A tryptophan, set in a short helix among other aromatic residues, marked the site that this nanobody was modelled against. The target was a bacterial peptidyl-prolyl cis-trans isomerase. Nothing here was measured: every structure and every effect on binding was predicted.

Target sequence: MVTTDSGLQYQDSECGQGPEAASGDLVTVHYTGKLENGETFDSSVGGEPFTFPLGVGQAIPGWDEGVQGMSVGGKRTLTIPPELGYGVAGSPPVIPRNATLIFDIEVFEIQPG

Starting nanobody: EVQLVESGGGLVQPGRSLTLSCAASGFTITLTPTGWYRQAPGKQRELVAAILGRLTNIADSVKGRFTISRDNAKNSIYLQMNSLRPEDTALYYCAARDLNDPEANYWGQGTQVTVSS

Predicted starting complex, target first:
Amino acid sequence: MVTTDSGLQYQDSECGQGPEAASGDLVTVHYTGKLENGETFDSSVGGEPFTFPLGVGQAIPGWDEGVQGMSVGGKRTLTIPPELGYGVAGSPPVIPRNATLIFDIEVFEIQPG
Amino acid sequence: EVQLVESGGGLVQPGRSLTLSCAASGFTITLTPTGWYRQAPGKQRELVAAILGRLTNIADSVKGRFTISRDNAKNSIYLQMNSLRPEDTALYYCAARDLNDPEANYWGQGTQVTVSS
């Protein structure tokens, strides 16, 4: 398990192959997001994968940091502190204050930016 | 540029239903807390419904009558309003959390719902 300077924690369960995702790339993933209590609040699994531009602020900060360096076929669990998620304020009533988020992410495609 | 565009408002009789739609552009509703607010004349804006992924909340005043849903492929959220009452008359706004400023929301222009005989 790795803890970065920002307080983001991640652990790879599978290393992917090929070029690593970098800022500006279009990355396609399946994810499952959970609250710290284990409740799943969102998942793409069983439906369409999610494609987003990495590193440009269109995802929460913990994703923009935590997906960096993943390769196609990689699987990573992110433990995202509140400051890299929805903040001290959260987004009540659906996301509580000071929420730590846990995401399982699998990368399926990387299109260079 | 971020845009939220509401539609589906109108004049309806009490007891009828309406579906409001909010189409988002410039960002994805995936991972973005979103919701519906309303403001009746002379009243403060109030939260009607909120959604993030599978988590939803419906205000007590409309619980059992209104539901919120999303369609990620269309980048849209919806408010289903059943059994409408005159007190539901308001300007309805779609809102989304600014993921780059945890204290701010983006807001649509609103769609008017009027419930009257």

Numbering is sequential along each chain, not by an antibody scheme. At the start, L31 in the binder's CDR1 lay against that tryptophan, target W63, and against target F103. CDR2 covered target F41, CDR3 reached target Y86 and the G57 to I60 loop, and framework R70 formed a salt bridge with target D42.

## Variant 1: N57Y and E103L

With N57Y in CDR2 and E103L in CDR3, predicted binding was essentially unchanged. Tyrosine rested on target P93 as asparagine had. The glutamate had only grazed target A89, and leucine found no lasting contact. Neither substitution was kept.

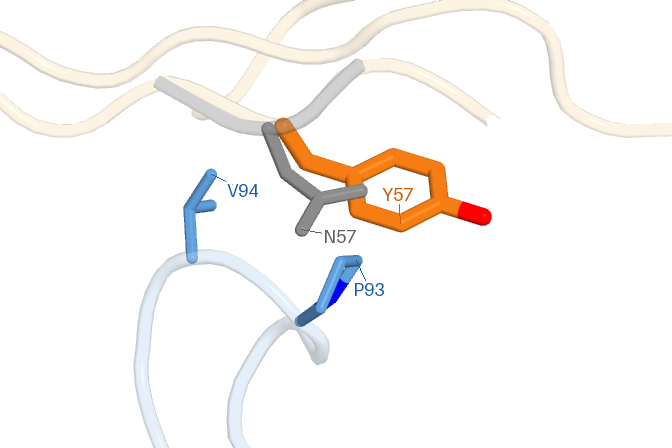
Binder N57Y near target P93 and V94, with the old side chain gray, the new one orange and target residues blue. In every panel, a dashed line is a polar contact in that particular model; only those that persist from model to model count as bonds in the text.

## Variant 2: G26P and G53L

Combining G26P in CDR1 with G53L in CDR2 made predicted binding much weaker. Proline gained a backbone hydrogen bond to target Q58, which glycine had only brushed. Binder G53 had skimmed target F41 and D42, whereas leucine reached target Y31 and F103. The pose shifted, and binder T30 and L31 lost their respective contacts with those aromatics. Leucine may have competed for their space, though the proline could also have contributed.

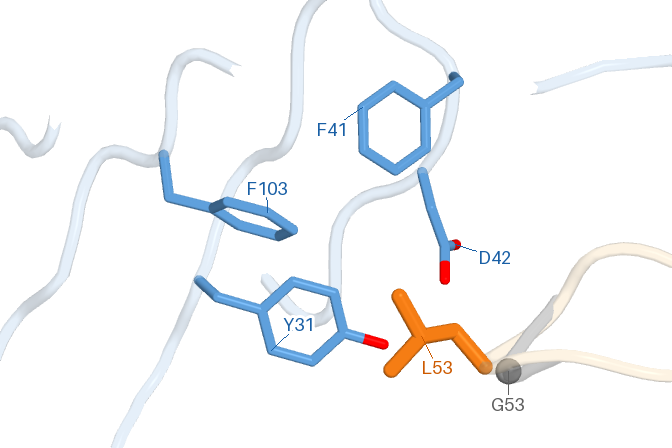
Binder G53L among target Y31, F41, D42 and F103, with the old binder overlaid on the new pose.

## Variant 3: L52A and N100D

Predicted binding was far weaker with L52A in CDR2 and N100D in CDR3. Binder L52 had nestled against target F41, Y86 and I95, while N100 had hydrogen-bonded to the backbone of target G57. The variant could not be placed reliably, so its contacts were unknown. Lost hydrophobic packing was a plausible cause, but the new charge was not tested separately.

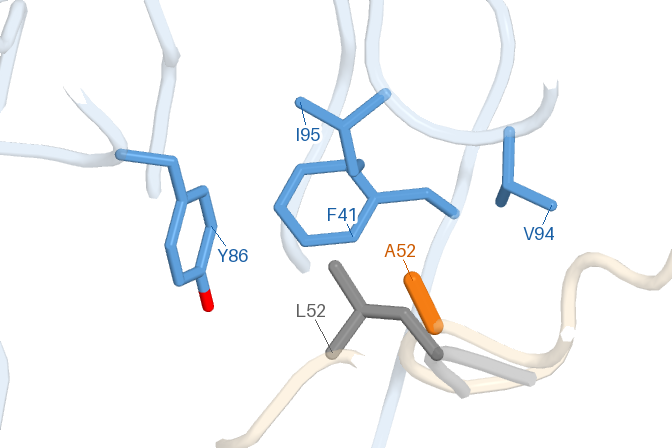
Binder L52A beside target F41, Y86, V94 and I95.

## Variant 4: G53Y and R97S

G53Y in CDR2, paired with R97S in CDR3, weakened predicted binding greatly, and no trustworthy pose emerged. Tyrosine put a large ring where glycine had sat beside target F41 and D42. Serine was probably too short to reproduce arginine's hydrogen bonds to the backbone of target Y86 and G90. Either could have mattered, and the starting nanobody remained the best design so far.

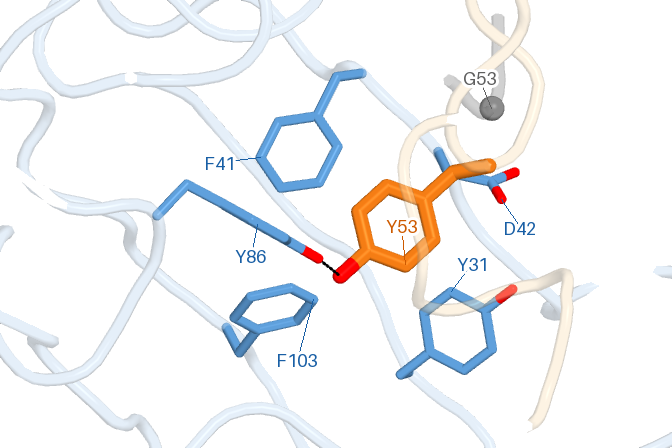
Binder G53Y with target Y31, F41, D42, Y86 and F103.

## Variant 5: R54F and N57G

The CDR2 substitutions R54F and N57G gave stronger predicted binding. Phenylalanine preserved the main-chain hydrogen bond with target F41 and extended the packing from that residue alone to the whole T40 to S43 stretch, as a flat ring can along a loop. Glycine gave up most of asparagine's contact with target P93.

Elsewhere, binder L31 gained target Y31, binder L52 gained target V94, and framework L47 left target P93. The benefit could not be assigned to either substitution alone, and both were carried forward.

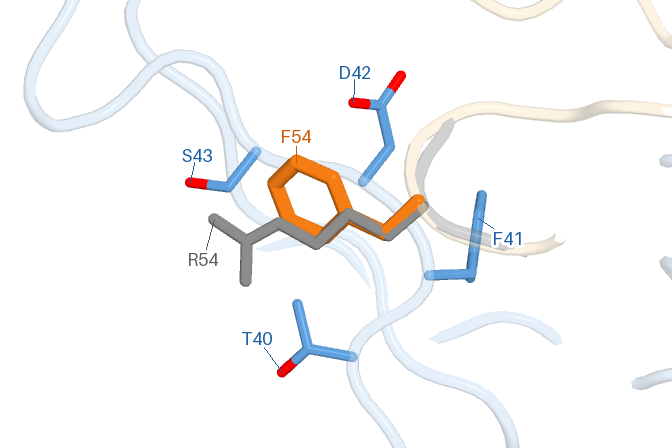
Binder R54F along target T40, F41, D42 and S43.

## Variant 6: L55R

L55R in CDR2 strengthened predicted binding. Like leucine, arginine lay against target F41 and V94, but it added a salt bridge to target E39 and a hydrogen bond to the V94 backbone. Its aliphatic stem and charged tip apparently suited a hydrophobic patch with an acidic edge. It joined the best design so far.

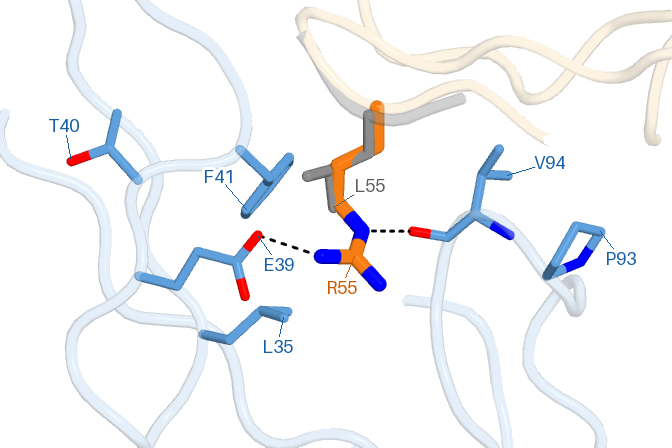
Binder L55R near target E39, F41 and V94.

## Variant 7: G53A

G53A alone left predicted binding much weaker. Glycine had made only glancing contact with target F41 and D42, yet adding a methyl group yielded no dependable pose. The position may have lacked room, or CDR2 may have needed a backbone shape that favors glycine. Either reading also fitted the variants carrying leucine or tyrosine here.

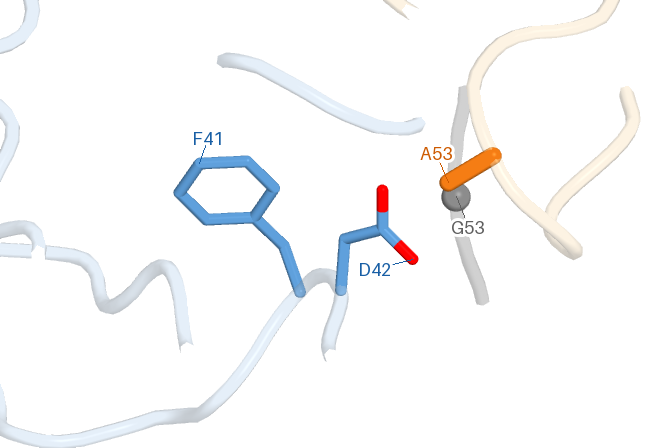
Binder G53A next to target F41 and D42.

## Variant 8: L31W

With L31W in CDR1, predicted binding became far weaker. Tryptophan retained the contact with target W63 and the backbone hydrogen bond to target Y86, but traded target F103 for F50, F52, Q58 and A59. Although binder R55 gained target L35, binder T28, L99 and N100 lost interactions with target F50, A59 and G57, respectively. The bulky ring seemed to make its contacts at its neighbors' expense.

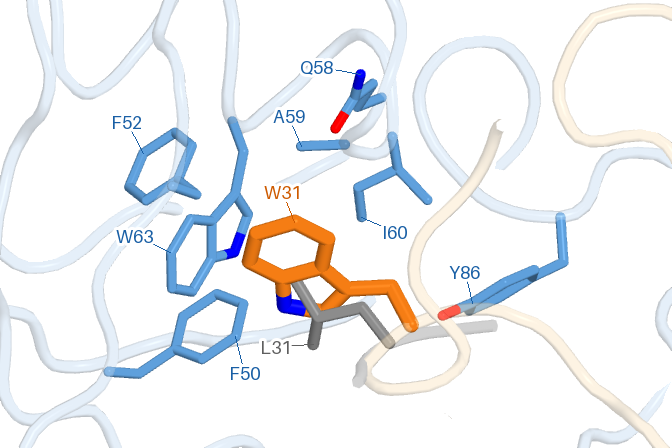
Binder L31W amid target F50, F52, Q58, A59, W63 and Y86.

## Variant 9: F54L and R55L

Together, F54L and R55L weakened predicted binding. Binder L54 held the main-chain bond to target F41 but no longer covered target T40 or S43. Binder L55 stayed on target F41 and V94 without arginine's salt bridge or hydrogen bond. Both losses could have contributed.

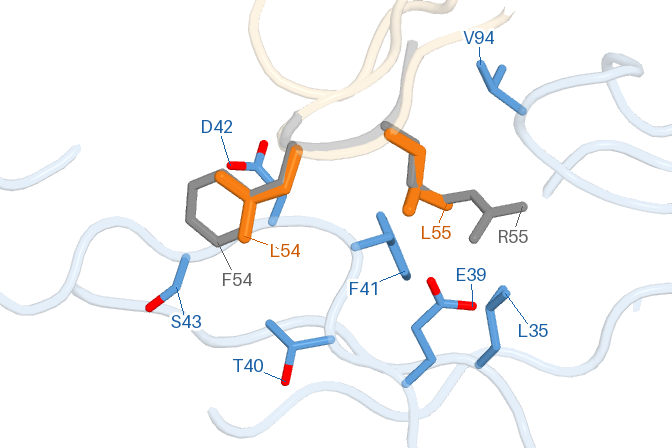
Binder F54L and R55L with target E39 to S43 and V94.

## Variant 10: L31V

L31V produced weaker predicted binding. Valine kept the backbone hydrogen bond to target Y86, but touched target F50 instead of W63 and F103. Being shorter and branched nearer the backbone, it probably could not reach as far into the aromatic pocket.

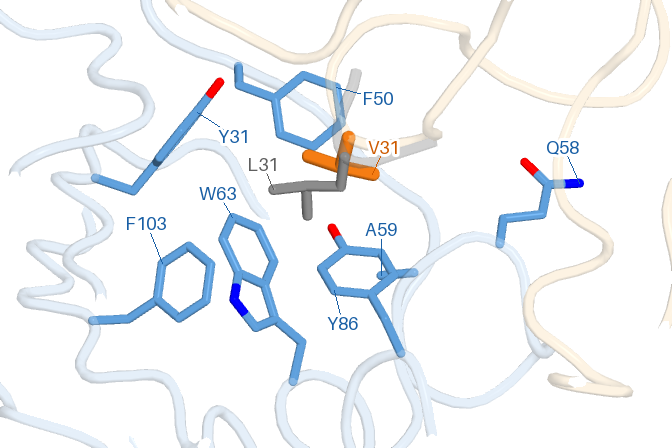
Binder L31V with target F50, W63, Y86 and F103.

## Variant 11: F54R and N100R

F54R with N100R left predicted binding about level. Binder position 54 returned to contacting only target F41, and position 100 moved its hydrogen bond from the backbone of target G57 to that of V56. The effects may have cancelled, or phenylalanine may have mattered less than its contacts suggested. Neither substitution was retained.

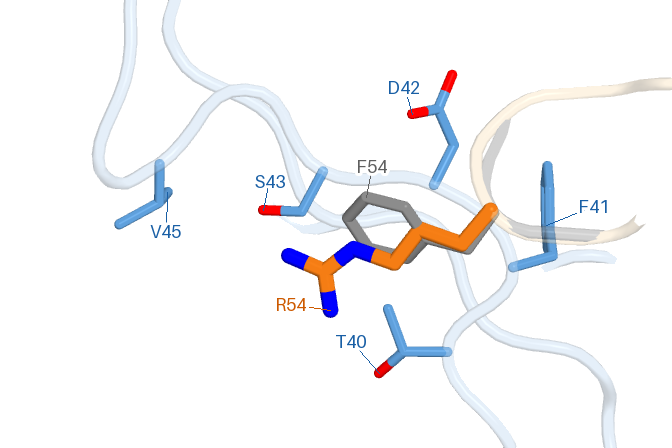
Binder F54R beside target T40 to S43 and V45.

## Variant 12: L31K

Predicted binding was much weaker after L31K. Lysine hydrogen-bonded to target Y31 and leaned on target F50, abandoning target W63, F103 and Y86. Binder T28 and T30 also lost their packing. A charged amine was probably costly in this hydrophobic pocket, even with a hydrogen-bond partner.

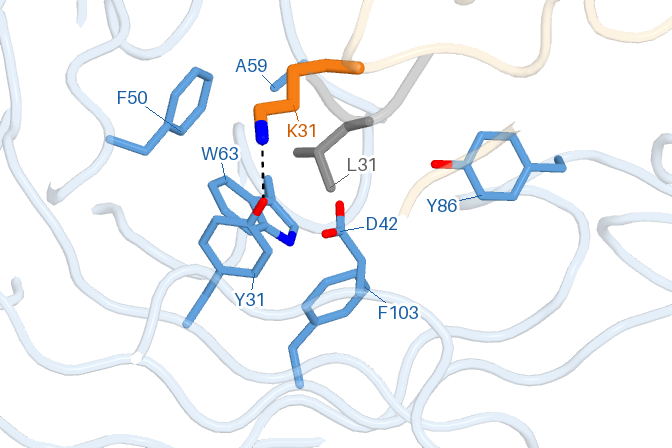
Binder L31K among target Y31, F50, W63, Y86 and F103.

## Variant 13: R55I

R55I made predicted binding weaker. Isoleucine still covered target F41 and V94, but could neither pair with target E39 nor hydrogen-bond to the V94 backbone. Like the earlier comparison with leucine, this suggested that arginine's advantage lay in its polar tip.

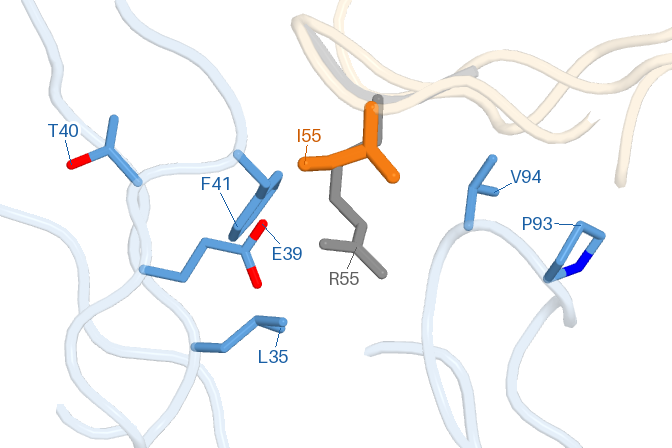
Binder R55I near target E39, F41 and V94.

## Variant 14: R97L

R97L in CDR3 made predicted binding stronger. Arginine's hydrogen bonds to the backbone of target Y86 and G90 gave way to leucine packing against Y86, and binder P102 settled onto target Y86 and G87. Hydrogen bonds must repay the cost of shedding water, so a snug nonpolar contact may have been worth more here. The substitution was carried forward.

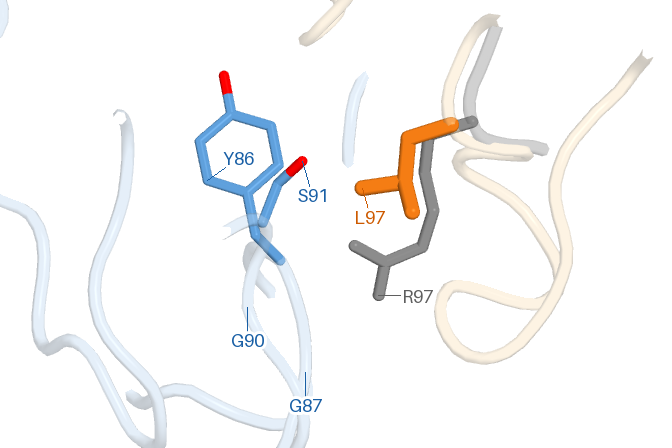
Binder R97L by target Y86, G87, G90 and S91.

## Variant 15: F54R and R55L

Restoring the starting residues through F54R and R55L gave weaker predicted binding. Binder R54 kept its interactions with target F41 but lacked the ring's contacts with target T40, D42 and S43. Binder L55 touched target E39, F41 and V94 without arginine's polar bonds. Earlier results pointed toward position 55, though this pair did not separate the effects.

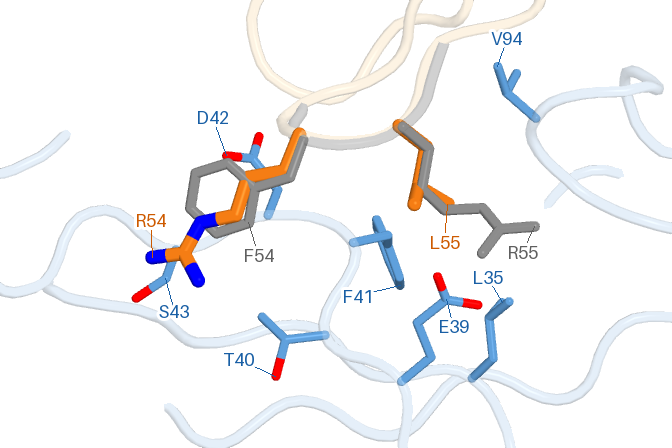
Binder F54R and R55L with target E39 to S43 and V94.

## Variant 16: G57M

G57M in CDR2 weakened predicted binding. Methionine rested against target P93, where glycine had only brushed P93 and V94. The contacts did not explain the result, and glycine stayed.

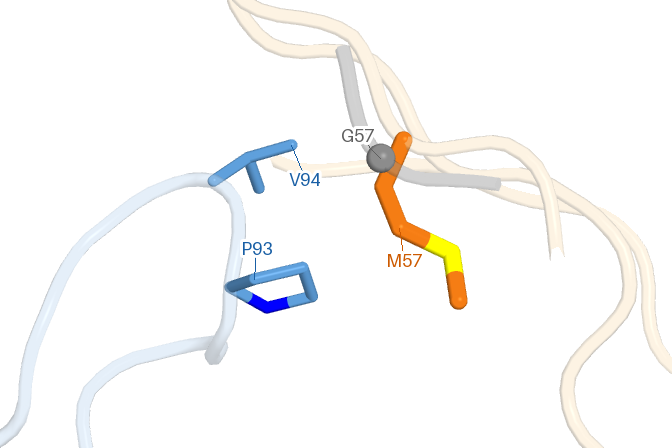
Binder G57M beside target P93 and V94.

## The resulting design

Variant 14 was the best overall, carrying R54F, L55R, N57G and R97L. Its predicted binding was much stronger than that of the starting nanobody, and its interface was modelled with confidence.

Final nanobody: EVQLVESGGGLVQPGRSLTLSCAASGFTITLTPTGWYRQAPGKQRELVAAILGFRTGIADSVKGRFTISRDNAKNSIYLQMNSLRPEDTALYYCAALDLNDPEANYWGQGTQVTVSS

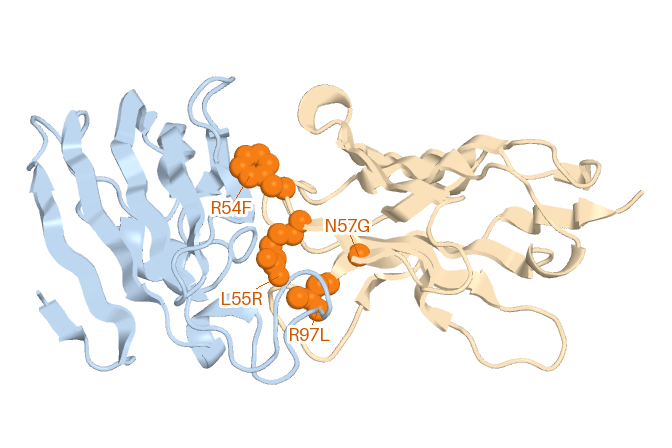
The final complex, with the target pale blue, the binder pale orange and side chains that differ from the start as orange spheres.

The predictions favored medium-sized hydrophobic side chains at the center of the site: binder L31 against target W63 and F103, and binder L97 against target Y86. Binder L52 and L99 also flanked that tyrosine, though neither was changed alone. At the edge, they favored arginine at binder position 55, covering target F41 and V94 while pairing with E39. Phenylalanine at 54 and glycine at 57 were favored as a pair, with the ring's own share uncertain.

The substitutions to avoid in the binder were a shorter, bulkier or positively charged residue at 31, a purely aliphatic one at 55, methionine at 57, and even as small a side chain as alanine's at 53.